The binder covers a patch on the TRAM domain of RimO, the ribosomal protein uS12 methylthiotransferase of Carboxydothermus hydrogenoformans. The patch mixes greasy strand residues with many acidic ones, and an exposed tyrosine sits in a nearby loop. The binder is an antibody Fv. Every structure and binding effect described here comes from computation, not from a laboratory measurement.

Target sequence: KALVGKKIPVIVEKKIRGENLYLGRTYMDAPEIDGIIEIKAEKRLKKGQIINVLITDYDIYDLKGEFIN

Starting heavy and light chains: VH: QVQLPESGPRLVKPSETLSLTCSVSGESISEFLYRWTWIRQHPGKGLEWIGNIYYGGNTKYSPSLKTRLTISIDTSKNQFYLRLNSATAADTAVYYCARLEINYSARLRRWPLLDVWGQGTTVTVSS VL: DIVMTQSPLSLPVTPGEPASISCRSSQSVLDSRGKNFLDWYLQKPGQSPQLLIYLASYRFSGVPDRFSGSGSGTYFTLKISRVEAEDVGVYYCMQSRKLPFTFGQGTKVEIK

In silico complex, binder last:
């Protein structure tokens, strides 16, 4: 999709146990990114934290990205 | 206990708009792992996926119905809606709402499930 | 669209005996990680469909172990090791690999 390679703000919702992966969502004013975002992060993130994510891939219902900073 | 009762007129005249409501009870409709789904079952036939909506408003529609189809959501009422314009006899069916849950685990990654279904409501399109 | 084809469409059974239903897809429902996006549902008389098996072979919560699923790619089987009277109804396979999600025509299982 057109979002691969873009950096977007994401709200962290939960950690996937046993991995360096999180699930997040876009906030309401980014309508082209309605859905689940898988976030690869080497750093511990907290639920509710707003982070910047580089989008690297997409699927039917979600996007994949990497935590920046 | 999550329940998904469907409601709306049971008889629709040809060329008119078929309109249904799904009322979600027992949980919030505003969940990022869910997609709220309409499915129908034609008399004596199998099931047909119509489409779904994310609580943020994004929709996915069956290509065969897309030109006549609107699915919408009202999070303040915990409801989502089906509108199908220009009804014909071919739209006669039992209509179900259902919850699509997007599941995740480290091992399996992601998989969708239609895990909660409403009881269904019969809509007849007849002249 | 991925077309799902079930066989048989009607399956009269004797209680206590095994039953088997097959499902073919016109395209593979297998993803790059080895998951088969193929689910099985049962619609008992007068009820809405209920989930039995997901990802070809996993039993959903509360489903008896007499139900099992197998297969990969384009061919799948649901088996009931010993049919009980409560197992009557219409069984559907569904693929969730690509939109639109599509169902088989259904297999009506009834006591003969």
């Amino acid at each position: 999709k057109a979002l691969v390679g873009k950096k977007i703000p994401v709200i962290v919702e939960k950690k996937i146990r046993g991995e360096n992966l999180y699930l997040g969502r876009t906030y309401m004013d980014a309508p082209e990114i309605d859905g689940i975002i898988e976030i690869k992060a080497e750093k511990r993130l907290k639920k509710g934290q707003i982070i910047n994510v580089l989008i690297t891939d997409y699927d039917i219902y979600d996007l994949k990205g990497e935590f920046i900073n | 206990q999550v329940q998904l009762p469907e409601s709306g007129p049971r008889l629709v005249k040809p060329s008119e708009t078929l309109s249904l409501t799904c009322s979600v009870s027992g949980e919030s409709i505003s969940e990022f792992l869910y997609r709220w789904t309409w499915i129908r079952q034609h008399p004596g036939k199998g099931l047909e996926w119509i489409g779904n909506i994310y609580y943020g408003g994004n929709t996915k529609y069956s290509p065969s119905l897309k030109t006549r189809l609107t699915i919408s959501i009202d999070t303040s009422k915990n409801q989502f809606y089906l509108r199908l314009n220009s009804a014909t006899a071919a739209d006669t069916a039992v209509y179900y709402c259902a919850r699509l849950e997007i599941n995740y685990s480290a091992r399996l990654r992601r998989w969708p499930l239609l895990d909660v279904w409403g009881q269904g409501t019969t809509v007849t399109v007849s002249s | 669209d991925i077309v799902m084809t079930q066989s048989p469409l009607s399956l009269p059974v004797t209680p206590g005996e095994p039953a088997s239903i097959s499902c073919r897809s016109s395209q593979s429902v297998l993803d790059s990680r080895g998951k088969n996006f193929l689910d099985w549902y049962l619609q008992k008389p007068g009820q809405s469909p209920q989930l039995l098996i997901y990802l070809a072979s996993y039993r959903f919560s509360g489903v008896p172990d007499r139900f099992s699923g197998s297969g990969s790619g384009t061919y799948f089987t649901l088996k009931i090791s010993r049919v009980e009277a409560e197992d009557v109804g219409v069984y559907y396979c569904m693929q969730s690999r690509k939109l639109p999600f599509t169902f088989g025509q259904g297999t009506k299982v009834e006591i003969k």

Binder residues carry the prefix H: or L:, and residues without a prefix belong to the target. Numbering runs sequentially along each chain. In the starting model, H:Phe32, H:Leu33, H:Ile102 and H:Tyr104 cover the hydrophobic part around Leu23 and Ile36. H:Arg109 and H:Arg110 face the acids Glu38, Asp59 and Asp62, with Lys64 close by. H:Arg35, H:Asn52, H:Leu100 and L:Phe101 surround Tyr61, while H:Tyr54 covers Asp34 and Gly35. This design is the first current lead.

### Variant 1: H:P112E and L:K98Q

This variant puts an acid in CDR-H3 and a neutral amide in CDR-L3. It is predicted to bind about as well as the starting design, which stays the current lead. H:Pro112 has no lasting contact with the target, and neither does H:Glu112. L:Lys98 only grazes Ile60, and L:Gln98 loses even that. A few contacts by H:Tyr54, H:Ile102 and H:Arg110 also disappear. The small effect may reflect how little either original side chain contributes.

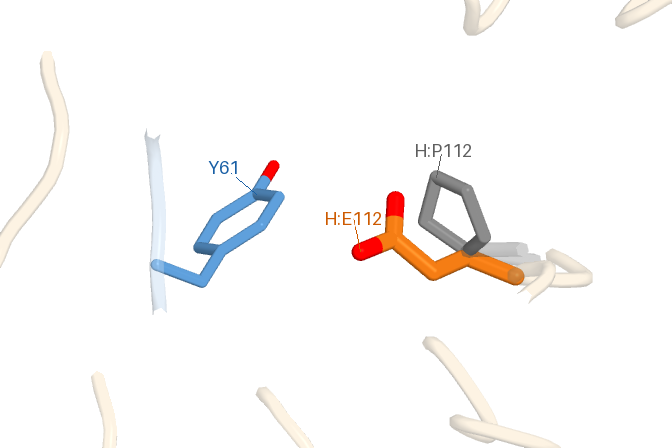
H:P112E near Tyr61, with the old side chain in gray, the new one in orange and the target residue in blue. Here and below, any dashes link polar atoms that lie close in one sampled model; some don't hold up in repeat predictions, and the text doesn't count them.

### Variant 2: H:R109Y and L:R97Y

Here two arginines, one in CDR-H3 and one in CDR-L3, become tyrosines. The variant is predicted to bind better and becomes the current lead. H:Arg109 pairs with Glu38 and lies against Leu21, but it also sits near the like-charged Lys64. H:Tyr109 keeps hold of Glu38 through a hydrogen bond and packing. At L:97, both side chains just graze Ile60. Relief from the repulsion by Lys64 may help, though the two substitutions are not separated.

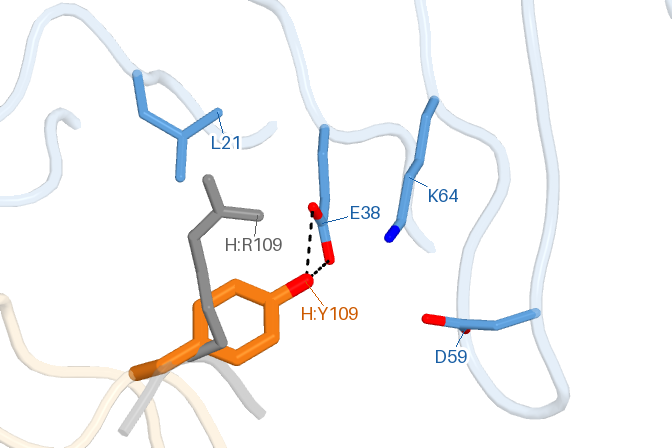
H:R109Y with Leu21, Glu38, Asp59 and Lys64.

### Variant 3: H:Y104R and H:P112A

Both substitutions fall in CDR-H3, one adding a charge and the other trimming a side chain. Together they are predicted to impair binding, so the current lead stays. H:Tyr104 packs against Ile16, Leu23 and Ile36 and hydrogen-bonds to Asp62. H:Arg104 gains salt bridges to Glu38 and Asp62 but leaves Ile36. H:Ala112 still touches Tyr61, as H:Pro112 does. Meanwhile H:Tyr109 and H:Arg110 lose their contacts with Glu38, so the new arginine may be competing for an acid already in use.

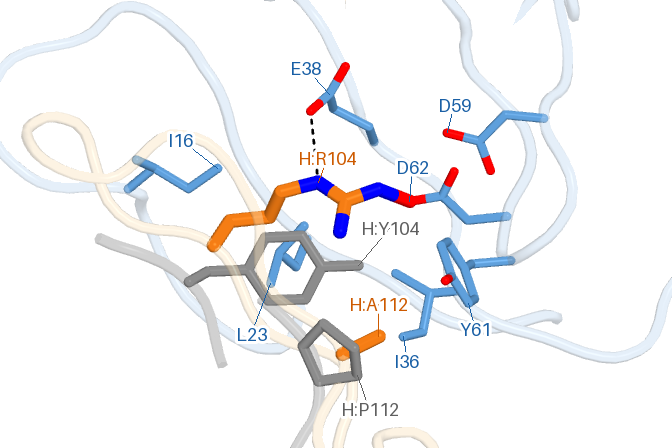
H:Y104R and H:P112A with Ile16, Leu23, Ile36, Glu38, Asp59, Tyr61 and Asp62.

### Variant 4: H:L33W and H:Y54H

This variant enlarges a CDR-H1 side chain and replaces a CDR-H2 tyrosine with histidine. It is predicted to bind far worse, and the current lead is kept. In the lead, H:Leu33 lightly touches Leu23 and Ile36, while H:Tyr54 packs on Asp34 and Gly35. The variant yields no trustworthy pose, so its contacts cannot explain the loss or divide it between the substitutions. Tryptophan's bulk is one possible cause.

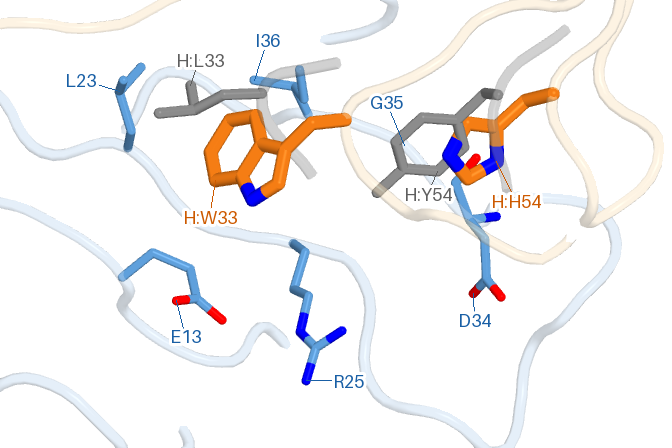
H:Y54H and H:L33W with Glu13, Leu23, Arg25, Asp34, Gly35 and Ile36.

### Variant 5: H:G56Y

A single substitution gives CDR-H2 a large aromatic side chain where it had none. It makes a poorer predicted binder, and the current lead remains. H:Gly56 sits lightly against Pro31 and Asp34. H:Tyr56 reaches Thr26, Met28 and Asp29 instead, but only in passing. The added size seems to earn no firm contact, although that alone does not fully account for the loss.

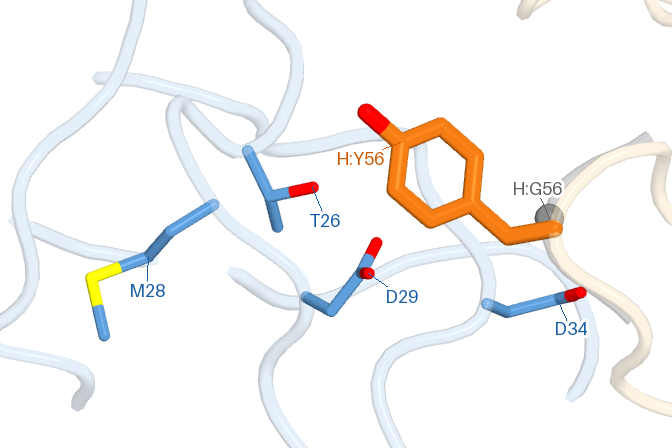
H:G56Y with Thr26, Met28, Asp29 and Asp34.

### Variant 6: H:Y54H

The CDR-H2 tyrosine becomes histidine, this time with no other substitution. The variant is predicted to bind worse, and the current lead does not change. H:Tyr54 lies across Asp34 and Gly35, whereas H:His54 makes a hydrogen bond to Asp34. H:Asn58 also gains a hydrogen bond to the backbone of Asp34, but H:Ile102 loses its packing on Ile36. The new polar contacts probably do not repay the lost packing.

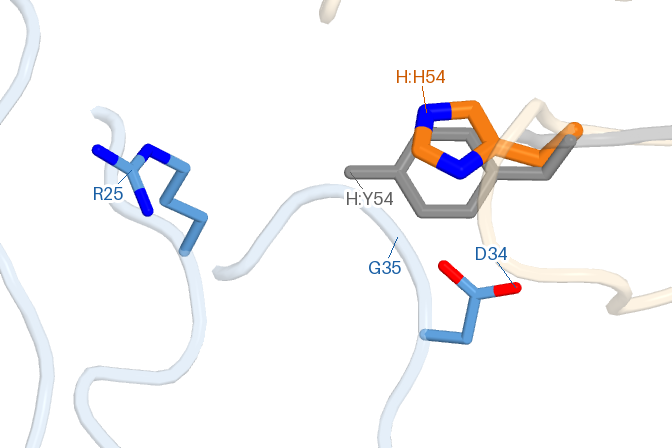
H:Y54H with Arg25, Asp34 and Gly35.

### Variant 7: H:Y54H and H:P112F

The same histidine returns, now joined by a phenylalanine in CDR-H3. Binding is again predicted to be impaired, and the current lead holds. H:His54 merely skims Asp34 and Gly35, which H:Tyr54 covers well. H:Phe112 packs on Tyr61, much as H:Pro112 does, but H:Ile102 and H:Arg110 lose their own packing there. The loss fits the smaller, more polar side chain at 54, while the effect of H:Phe112 stays unclear.

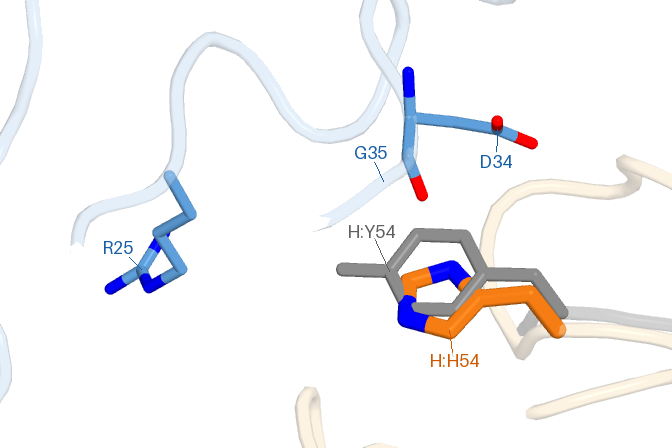
H:Y54H with Arg25, Asp34 and Gly35.

### Variant 8: H:Y55Q and H:Y109F

One tyrosine in CDR-H2 becomes glutamine, and another in CDR-H3 loses its hydroxyl. This is a poorer predicted binder, leaving the current lead in place. Both H:Tyr55 and H:Gln55 make only slight contact with Arg25. H:Phe109 packs on Leu21 and Glu38 but cannot keep the hydrogen bond that H:Tyr109 makes to Glu38. Losing that polar link to an acid may matter, though H:Y55Q could contribute too.

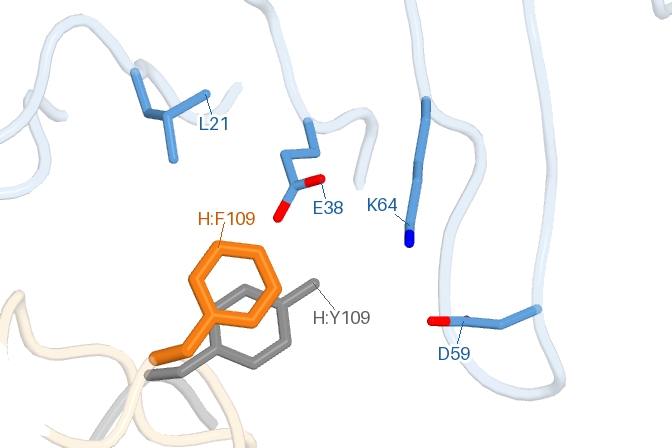
H:Y109F with Leu21, Glu38, Asp59 and Lys64.

### Variant 9: H:Y109R and H:P112E

Two charges enter CDR-H3, one positive and one negative. The variant is predicted to bind worse, and the current lead stands. H:Arg109 only skims Leu21 and Glu38, without the hydrogen bond H:Tyr109 makes. H:Glu112 comes near Asp34, which carries the same charge, and H:Arg110 loses its salt bridges to Glu38 and Asp59. Placing an acid on an already acidic surface is a likely handicap, but the two substitutions cannot be told apart.

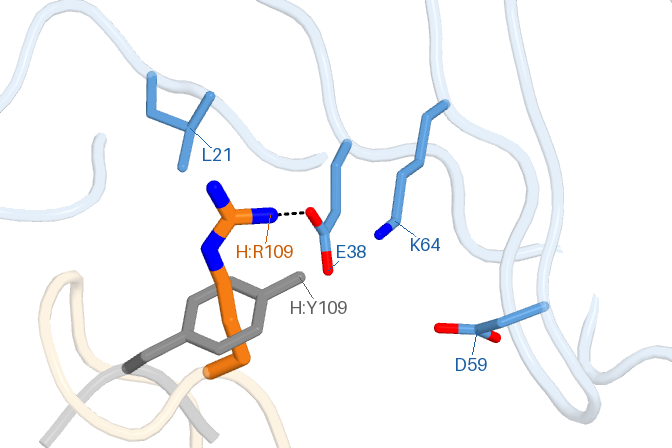
H:Y109R with Leu21, Glu38, Asp59 and Lys64.

### Variant 10: H:S105W

A small CDR-H3 serine becomes tryptophan, the largest side chain available. The variant is predicted to bind far worse, and the current lead is unchanged. H:Ser105 makes only light contact with Ile16. With H:Trp105 the model settles on no reliable pose, so there are no new contacts to interpret. The surroundings may simply lack room for so large a side chain.

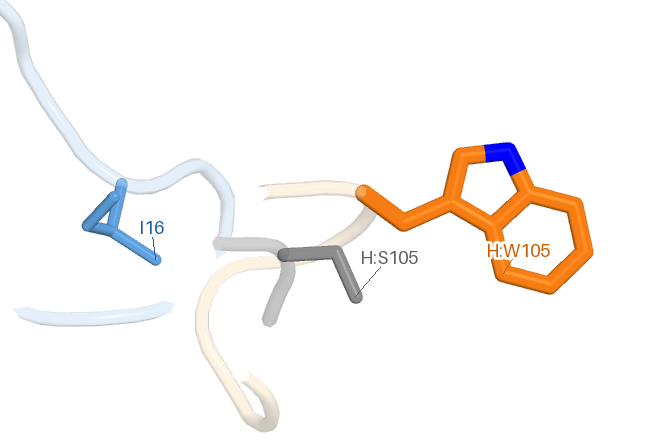
H:S105W near Ile16, with the variant laid onto the earlier design's pose.

### Variant 11: L:F101H

In CDR-L3, a phenylalanine becomes histidine. This single substitution is predicted to improve binding, and the variant becomes the current lead. L:Phe101 has only a loose hold on Tyr61, while L:His101 both packs on it and hydrogen-bonds to it. H:Arg35 and H:Leu100 now pack on Tyr61 and H:Asn52 hydrogen-bonds to it, although H:Arg110 and H:Pro112 let go. Histidine suits a tyrosine plausibly because it is both aromatic and polar.

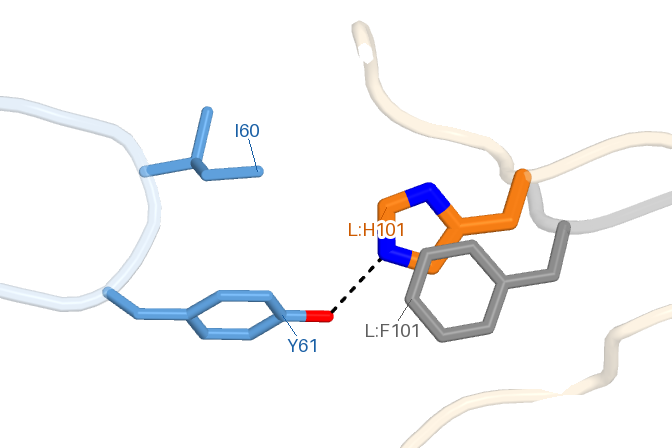
L:F101H with Ile60 and Tyr61.

### Variant 12: H:N52H and H:I102T

This variant changes a CDR-H2 asparagine to histidine and a CDR-H3 isoleucine to threonine. It is predicted to bind far worse, so the current lead is retained. H:Asn52 hydrogen-bonds to Tyr61, but H:His52 only packs on it. H:Ile102 spans Ile36 and Tyr61, while H:Thr102 keeps Ile36 alone. H:Leu33 and H:Tyr104 also leave Ile36. A smaller, more polar residue at 102 may weaken this greasy center, but H:N52H may share the blame.

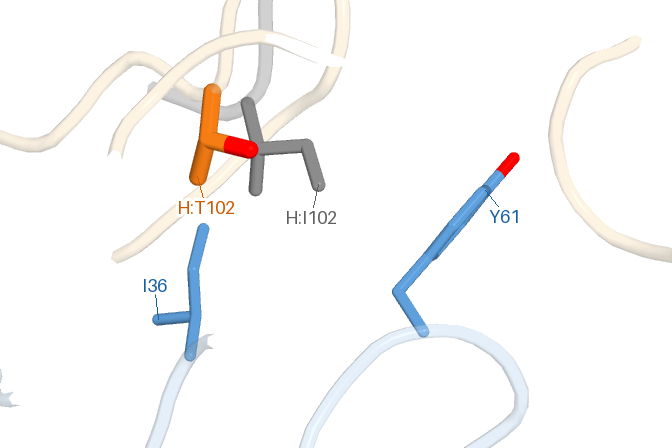
H:I102T with Ile36 and Tyr61.

### Variant 13: H:L100P and H:I102L

Two hydrophobic CDR-H3 residues are exchanged for other nonpolar ones. The result is predicted to bind far worse, and the current lead stays put. H:Leu100 packs on Tyr61, and H:Ile102 on both Ile36 and Tyr61, yet neither replacement holds any steady contact. H:Leu33 and H:Tyr104 also lose Ile36. New contacts from H:Tyr54, H:Asn58 and H:Lys60 suggest a shifted pose. Proline's rigidity may disturb the loop, but the pair leaves this unproven.

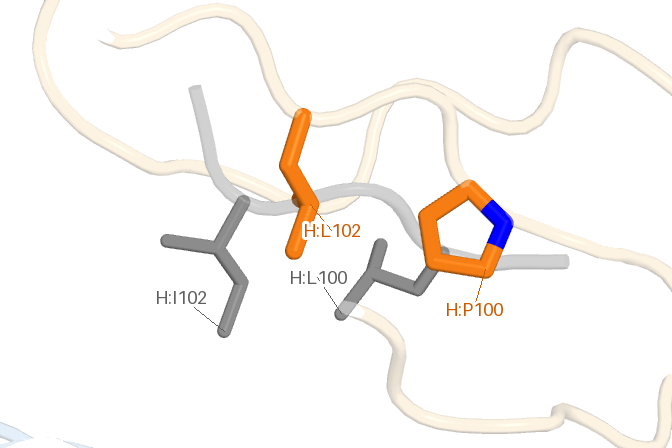
H:I102L and H:L100P, with the old binder laid onto the new pose and no target residue close enough to be drawn.

### Variant 14: L:R33Y

A CDR-L1 arginine becomes tyrosine. The variant is predicted to bind worse, and the current lead carries on. L:Arg33 has no steady contact with the target, whereas L:Tyr33 hydrogen-bonds to Lys64. H:Arg110 also moves out of the range where Lys64 would repel it. Both changes look favorable, so the contacts do not explain this outcome.

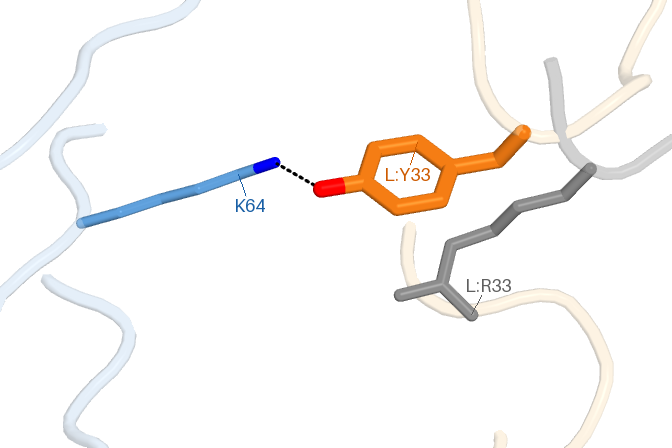
L:R33Y with Lys64.

### Variant 15: H:P112F and L:Y97R

This variant places phenylalanine in CDR-H3 and restores the starting arginine in CDR-L3. It is a better predicted binder and becomes the current lead. H:Pro112 has no steady contact, while H:Phe112 packs on Ile60 and Tyr61. L:Tyr97 only grazes Ile60, but L:Arg97 forms a salt bridge with Asp59. Aromatic packing and opposite charges both suit these neighbors, though the gain cannot be assigned to either substitution.

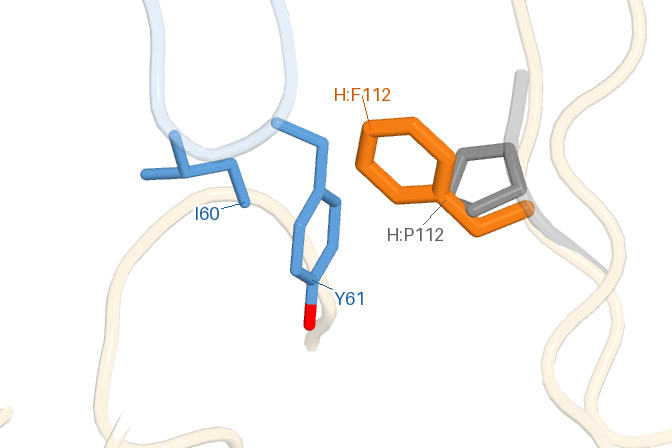
H:P112F with Ile60 and Tyr61.

### The best design

The last variant is the overall best, and is predicted to bind far better than the starting design. It differs from the start by H:R109Y, H:P112F and L:F101H. Confidence in its modelled interface is moderate.

Final heavy and light chains: VH: QVQLPESGPRLVKPSETLSLTCSVSGESISEFLYRWTWIRQHPGKGLEWIGNIYYGGNTKYSPSLKTRLTISIDTSKNQFYLRLNSATAADTAVYYCARLEINYSARLYRWFLLDVWGQGTTVTVSS VL: DIVMTQSPLSLPVTPGEPASISCRSSQSVLDSRGKNFLDWYLQKPGQSPQLLIYLASYRFSGVPDRFSGSGSGTYFTLKISRVEAEDVGVYYCMQSRKLPHTFGQGTKVEIK

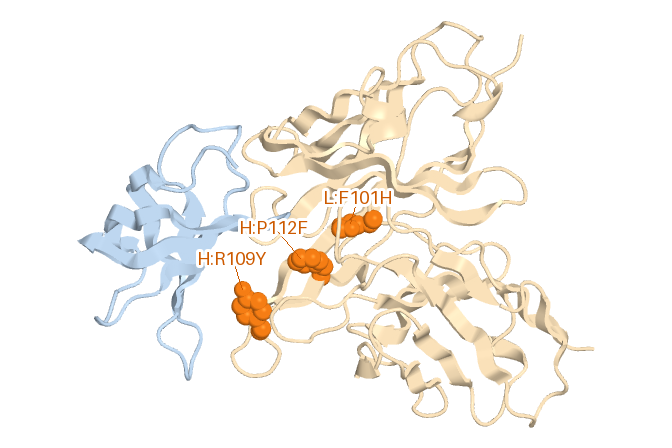
The whole final complex, with the target in pale blue, the binder in pale orange and the side chains that differ from the start as orange spheres.

### What this target wants from a binder

The predictions favor a hydrophobic center, with H:Phe32, H:Leu33, H:Ile102 and H:Tyr104 around Leu23 and Ile36. Variants that alter 33, 102 or 104 all do worse, but always with a second substitution, so each position's share is uncertain.

Tyr61 favors a mixed setting of packing and hydrogen bonds. L:His101 has the clearest support, since it beats phenylalanine on its own. H:Arg35, H:Asn52 and H:Leu100 complete the setting.

The acidic side favors positive or hydrogen-bonding partners, such as H:Arg110 and L:Arg97. Tyrosine looks best at H:109, where arginine and phenylalanine both fare worse, though never in isolation. More charge is not always better, as H:Y104R shows within its pair. L:Arg33 is also worth keeping, and in the final model it forms a salt bridge with Glu19.

At H:54, the broad tyrosine is favored over histidine, which loses even when tested alone. H:112 depends on its company: phenylalanine appears in one poorer variant and one better one, while glutamate brings no gain in either of its trials.

The predictions also advise against bulk at H:56 and especially at H:105, where tyrosine and tryptophan respectively do harm as single substitutions.